Side-chain chemistry at a nanobody interface with a CDI immunity protein

An acidic surface interrupted by glycines and aromatic rings poses a mixed chemical problem: a binder must accommodate its charges, cover its nonpolar patches and satisfy its exposed backbone. Such a site was examined on a CDI immunity protein domain-containing protein from Lachnospiraceae, possibly represented here by a single domain. All structures were modeled, and all binding outcomes were predicted from them rather than measured.

Target sequence: MNDFKLNENDLIEREHLPIMLIMNMVSEERFLSVLEALSDGHGFGEECGACTLPDDLDDFDRANGESLDGAEFGLYSGEAVVIDYKTLYFYLKIICDRYLKENVIQSDIVIAYLEKFRSRFLI

Starting nanobody: EVQLVESGGGQVETGGSLRLSCQASGSTSRAFVRAWFRQRPGKEREFVATINKGGYGTTYGSSVKGRFTISRDNAKSTVYLQMNSLKPEDTAVYYCYAFSRGRFSWGQGTQVTVSS

Backbone model:
Amino acid sequence: MNDFKLNENDLIEREHLPIMLIMNMVSEERFLSVLEALSDGHGFGEECGACTLPDDLDDFDRANGESLDGAEFGLYSGEAVVIDYKTLYFYLKIICDRYLKENVIQSDIVIAYLEKFRSRFLI
Amino acid sequence: EVQLVESGGGQVETGGSLRLSCQASGSTSRAFVRAWFRQRPGKEREFVATINKGGYGTTYGSSVKGRFTISRDNAKSTVYLQMNSLKPEDTAVYYCYAFSRGRFSWGQGTQVTVSS
Repeated sequence: MNDFKLNENDLIEREHLPIMLIMNMVSEERFLSVLEALSDGHGFGEECGACTLPDDLDDFDRANGESLDGAEFGLYSGEAVVIDYKTLYFYLKIICDRYLKENVIQSDIVIAYLEKFRSRFLI
Repeated sequence: EVQLVESGGGQVETGGSLRLSCQASGSTSRAFVRAWFRQRPGKEREFVATINKGGYGTTYGSSVKGRFTISRDNAKSTVYLQMNSLKPEDTAVYYCYAFSRGRFSWGQGTQVTVSS
């Protein structure tokens, strides 16, 4: 059970459903490591799909014309969306607020990761 | 569309190890997300492991966690699945998978057979 989940009423757009499905697969145990990765500009993978950020691309990829202009959330079924960083931050704040209701001791680190994310992406 | 070729399958005894490889080809051979799935006899295709482009955020299916390791070599457009402590229940056709920018591809599959 995962009490810090997004629900459909949290979604700005219906097309953002891949974000909800992927983020909701993140276990309570893995949440801080996923949040840390995002704060460092890196995506993560789950059983239903994955999140990719631009800094996941290396110099070789860029030299070969690969680019990503936002955060891609893609389901293995083929559904995908690319969102801007302000939108991702909006969802992260909702999830983090709910996470902290059951994990209050983690408040300082969660806040630090959120601030690192915001600063990195100039939100 | 990315073309994917699995290799490294075969027969192995219980407790043994195998290393699967999946090489991608074509102009999009550096897909953002790579994964392994498997289909056991009489079962639906199931998730095994995933890795994103940068090698971050690996995730494993519960039945293989702690025994299998996914990795990728982007310079070679290749993804690996190191399978340790193999069990007869790991007998399956293993498929590699690639996804980026709304496009996806499946490999043809490679058979892994674990004898008791």

Residues were numbered sequentially along each chain, without an antibody numbering scheme. Each step edited the best design so far, called the parent sequence.

The first step, F104→L in CDR3, was predicted to perform worse against the target than the parent sequence. The phenylalanine had rested against target G78, whereas leucine met S77. A flat ring may have covered the exposed glycine backbone better in this setting.

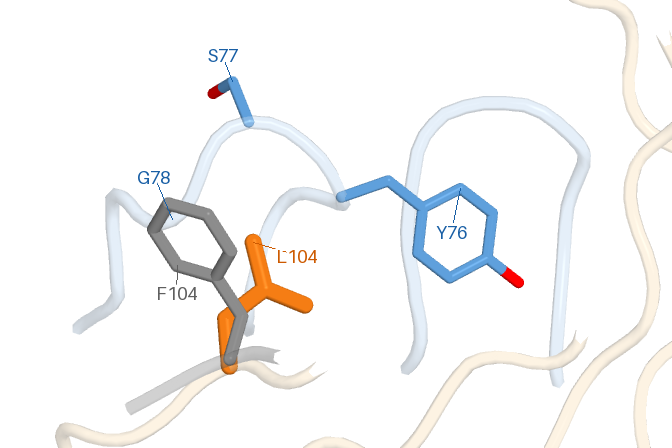
F104→L near target Y76, S77 and G78, with the old side chain gray, the new one orange and target residues blue. The close-ups each come from a single predicted structure, whose polar contacts are dashed; the text follows the consensus of the predictions, so the two can differ.

The N52→R variant, edited in CDR2, underperformed the parent sequence in predicted binding. Asparagine had hydrogen-bonded to the backbone of target G43. The arginine could not be placed reliably, so poor accommodation of its long side chain remained only a conjecture.

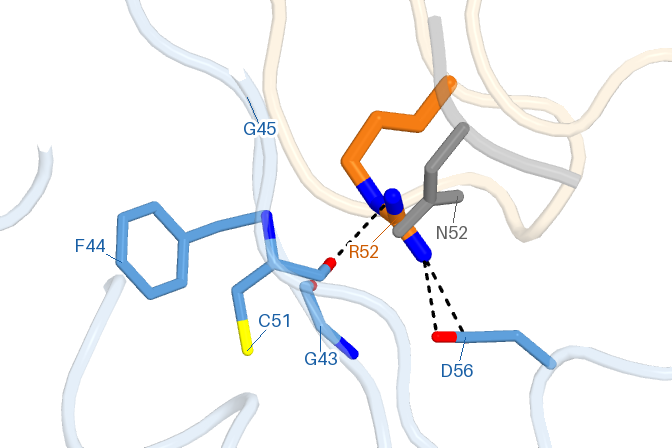
N52→R with target G43, F44, G45, C51 and D56.

After G55→P in CDR2, modeled binding moved upward, and the edit entered the parent sequence. Glycine had made no lasting contact, but proline lay against target H42. The neighboring binder Y56 gained packing and a hydrogen bond with target D40, while binder N52 lost its bond to G43. Proline plausibly both added nonpolar surface and stiffened the loop in a useful shape.

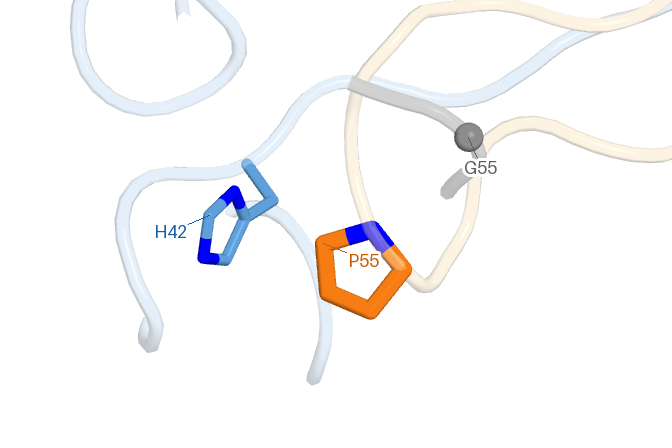
G55→P beside target H42, with the old binder laid onto the new pose.

Versus the parent sequence, K53→R in CDR2 was predicted to bind about equally well, and it was not kept. Arginine preserved the salt bridge to target D61 but gave up lysine's contact with target D56. Either cation appeared adequate for this acidic patch.

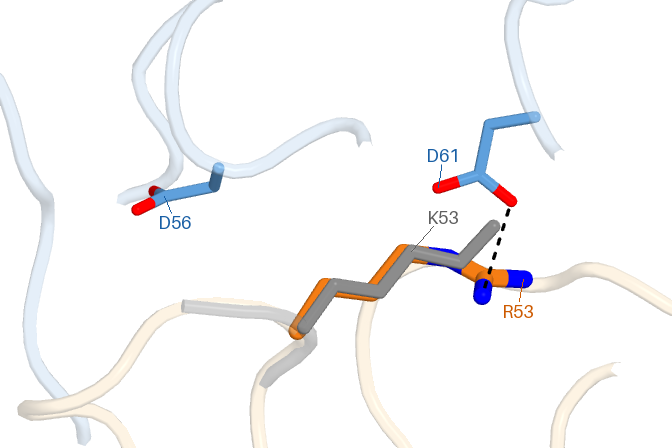
K53→R with target D56 and D61.

The modeled interaction of F32→Y + V33→I + T59→V kept roughly the strength of the parent sequence, which stood unchanged. In CDR1, tyrosine retained the contacts with target T52 and L57, and isoleucine reached target Y76 as well as A50. In CDR2, valine lacked the hydroxyl that had bonded to the backbone of target G45. Gains and losses may have cancelled, or each may have been small.

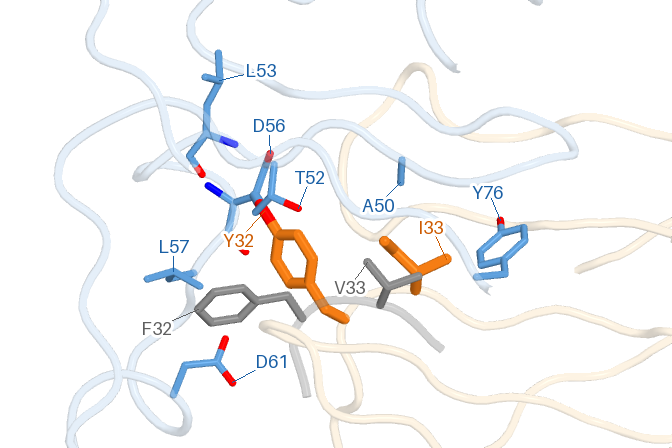
F32→Y + V33→I with target A50, T52, L57 and Y76.

Against the target, Y56→F + F99→I + G102→S was predicted to perform far worse than the parent sequence. Without its hydroxyl, binder residue 56 lost the hydrogen bond to target D40, and of its contacts with A37, D40 and H42 only A37 remained. In CDR3, F99 had spanned target G74, G78 and A80, but isoleucine reached only G78, which S102 merely grazed. Binder R101 also lost its salt bridge to target E66. Both aromatic sites had thinned, although no single edit could be blamed.

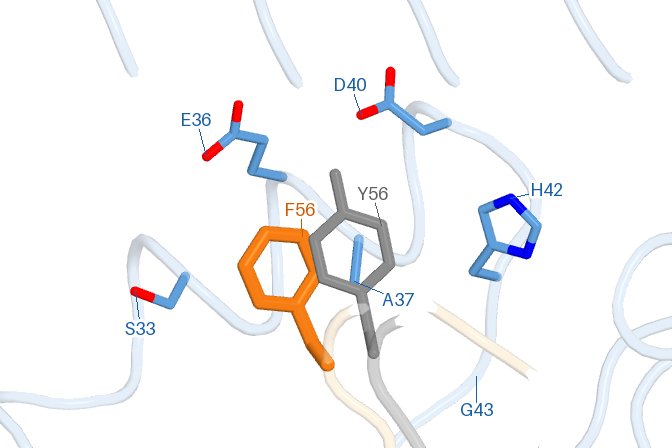
Y56→F with target A37, D40 and H42.

The predicted binding of R30→H, in CDR1, paralleled that of the parent sequence, and arginine stayed. Histidine gave up the salt bridge to target E66 but still touched that residue and also met target F60. The ring contact may have compensated, or the ion pair may have contributed little.

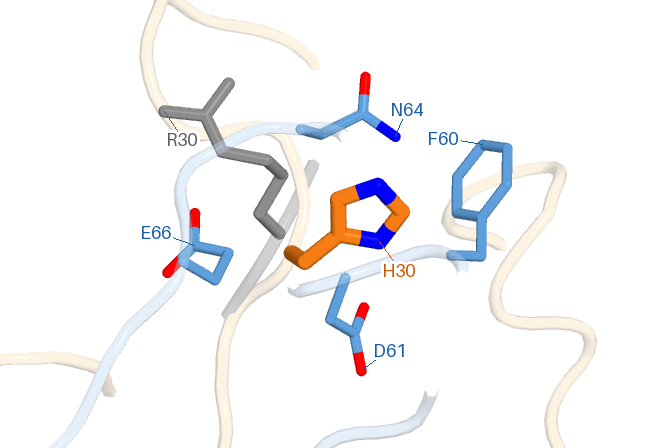
R30→H with target F60 and E66.

Following G54→R in CDR2, computed binding moved sharply downward from the parent sequence. Glycine had only brushed target H42 and D56. Arginine pressed against H42, while binder P55 lost its own contact there and binder Y56 lost its hydrogen bond to D40. New backbone-mediated bonds elsewhere did not compensate. The bulky residue seemed to disturb the loop, despite a charge that suited the nearby aspartates.

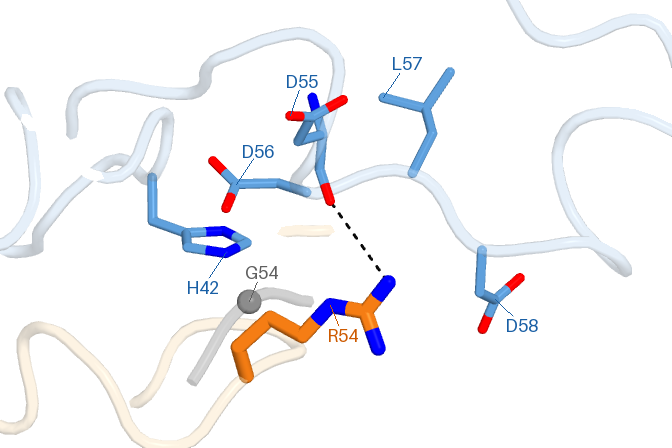
G54→R with target H42, D55, D56 and D58.

Compared with the parent sequence, F99→D + F104→N was expected to bind worse. Both CDR3 rings gave way to small polar groups: aspartate scarcely reached target G74, and asparagine traded packing against S77 and G78 for a hydrogen bond to the Y76 backbone. Binder K53 also lost its salt bridge to target D61. One reading was that polar groups could not replace nonpolar cover over this stretch.

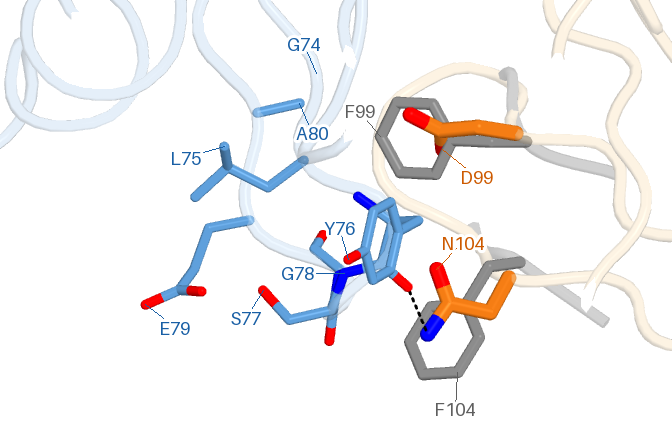
F99→D + F104→N with target G74, Y76, S77, G78 and A80.

The predicted interaction of T59→V + Y97→N held about the strength of the parent sequence, and neither edit was retained. Valine again forfeited the bond to target G45. In CDR3, asparagine lost tyrosine's packing and backbone hydrogen bond with target Y76, although binder F104 now contacted that residue. Neither of the original hydrogen bonds appeared essential.

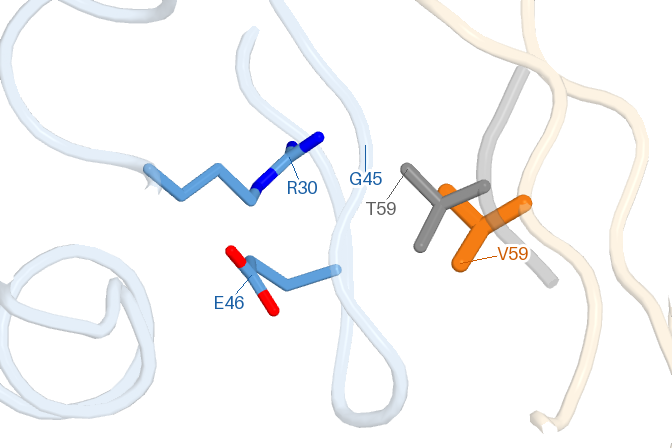
T59→V with target R30, G45 and E46.

The T59→D form performed worse than the parent sequence in the model. It too lost the bond to target G45, but additionally set a negative charge beside target E46. Since valine had been tolerated in both its combinations, repulsion was the likelier cause.

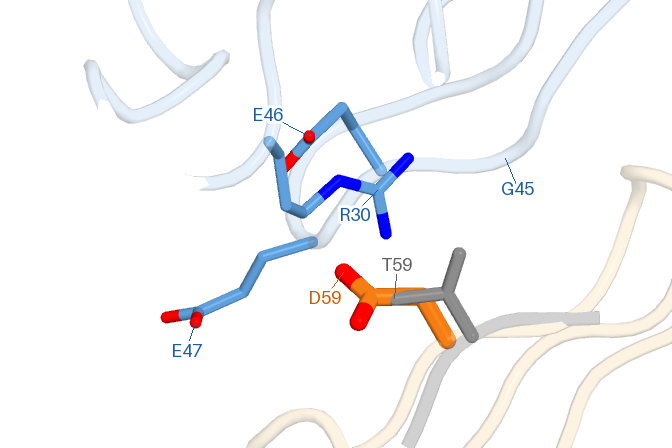
T59→D with target G45, E46 and E47.

The F99→Y variant roughly matched the parent sequence in predicted binding and was set aside. Tyrosine kept the contact with target G74 but not those with G78 and A80, while binder V33 gained contact with target Y76. A ring over G74 was apparently sufficient, and the hydroxyl brought no evident benefit.

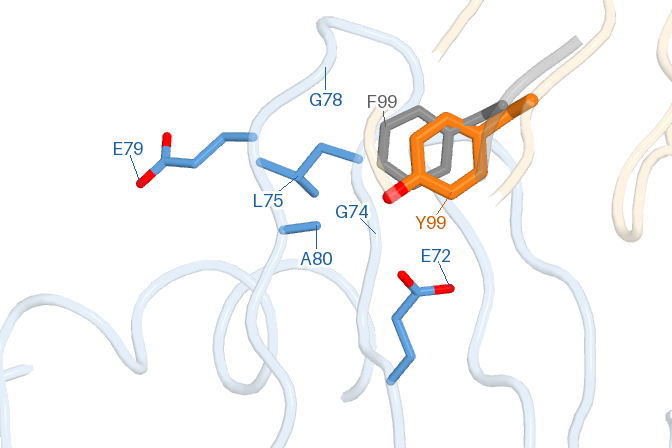
F99→Y with target G74, G78 and A80.

With P55→D + R101→G, modeled binding fell far below that of the parent sequence. Aspartate abandoned proline's contact with target H42, and binder Y56 let go of D40, undoing the earlier gains. In CDR3, glycine lost both the salt bridge to target E66 and the backbone hydrogen bond to E72. Both loops may have become more flexible, but their contributions could not be separated.

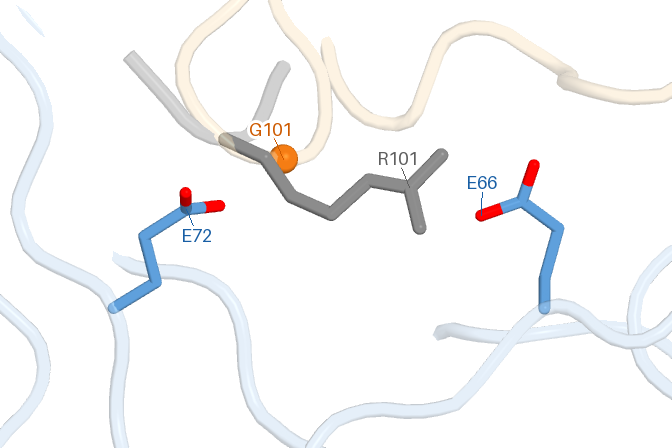
R101→G with target E66 and E72.

Versus the parent sequence, R30→M + Y56→H + F99→Y was predicted to bind worse. Methionine lost the salt bridge to target E66 and found no stable partner. Histidine bonded to target E36 and touched S33 and A37, leaving D40 and H42, while tyrosine again met only G74. Because F99→Y alone had been neutral, suspicion fell on the other two edits.

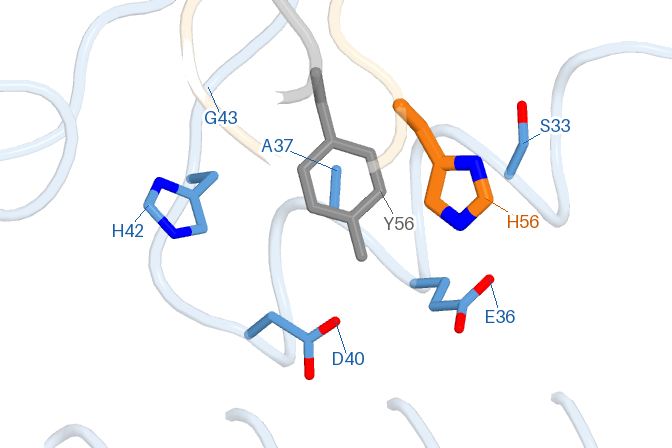
Y56→H with target S33, E36, A37, D40 and H42.

The computed interaction of R101→L + F104→L gained strength over the parent sequence, and both edits were carried forward. L101 surrendered the salt bridge to target E66 but kept the backbone hydrogen bond to E72. L104 only skimmed target Y76, S77 and G78, where phenylalanine had made firmer contact with the latter two. These contacts did not explain the gain. F104→L alone had been unfavorable in the starting design, so the benefit may have come from L101 or from the changed context.

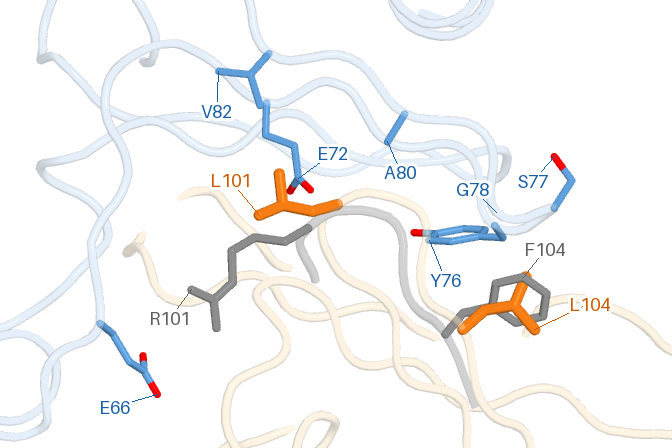
R101→L + F104→L with target E66, E72, Y76, S77 and G78.

The F32→M + N52→I + Y97→V form was predicted to perform better than the parent sequence and replaced it. Methionine kept contact with target T52 while exchanging L68 and E72 for D56 and L57. In the parent's model, binder N52 had hydrogen-bonded to target T52 and the backbone of F44 and C51; isoleucine instead nestled against G43, F44 and T52. Valine still touched target Y76 without the backbone bond, binder A35 joined it there, and binder K53 gained a salt bridge to target D58. Nonpolar fit seemed to outweigh the lost hydrogen bonds, though credit belonged to the set.

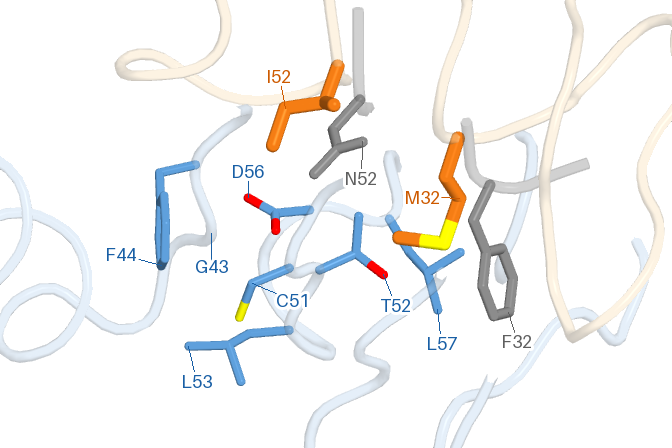
N52→I + F32→M with target G43, F44, T52, D56 and L57.

After A31→I in CDR1, predicted binding moved neither up nor down appreciably, and the parent sequence stood. Neither side chain engaged the target consistently, so the added bulk apparently had nothing to cover.

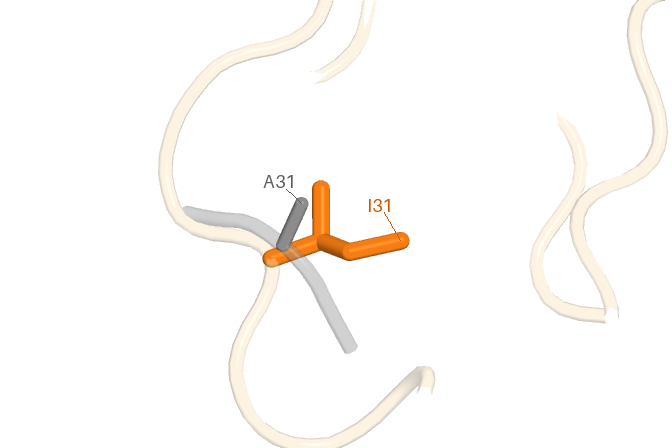
A31→I, with no target residue close enough to be drawn.

The best design overall carried F32→M + N52→I + G55→P + Y97→V + R101→L + F104→L. It was predicted to bind far better than the starting nanobody, with moderate confidence in the modeled interface.

Final nanobody: EVQLVESGGGQVETGGSLRLSCQASGSTSRAMVRAWFRQRPGKEREFVATIIKGPYGTTYGSSVKGRFTISRDNAKSTVYLQMNSLKPEDTAVYYCVAFSLGRLSWGQGTQVTVSS

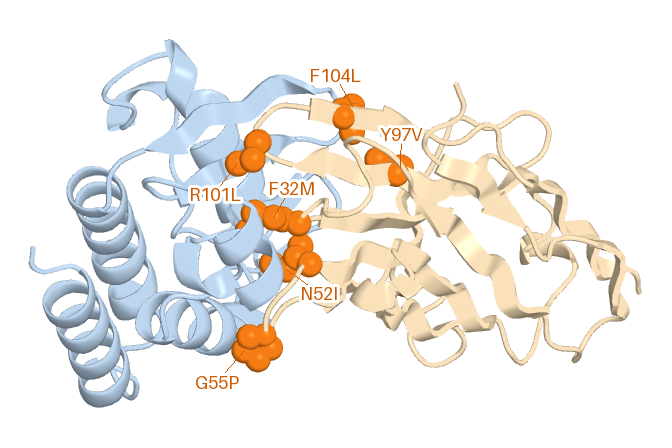
The whole final complex, with the target pale blue, the binder pale orange and side chains that differ from the start as orange spheres.

Taken together, the predictions favored a CDR2 with glycine at 54, proline at 55 against target H42, and tyrosine at 56 bonded to target D40. They also favored a cation at binder position 53, facing target D56, D58 and D61, and a phenylalanine or tyrosine at 99, over target G74. Nonpolar side chains were favored, in combination, at binder positions 32 and 52 around target T52, and at 97, 101 and 104. In the final model, L101 met target L68 while its backbone bonded to E72, and target Y76 was enclosed by binder V33, A35, F37, T50, V97 and L104.

The predictions disfavored arginine at binder positions 52 and 54, an acid at 59 beside target E46, and combinations that removed P55, Y56 or the ring at 99. Despite its acidity, this site appeared to reward loop shape and close nonpolar fit more than added positive charge.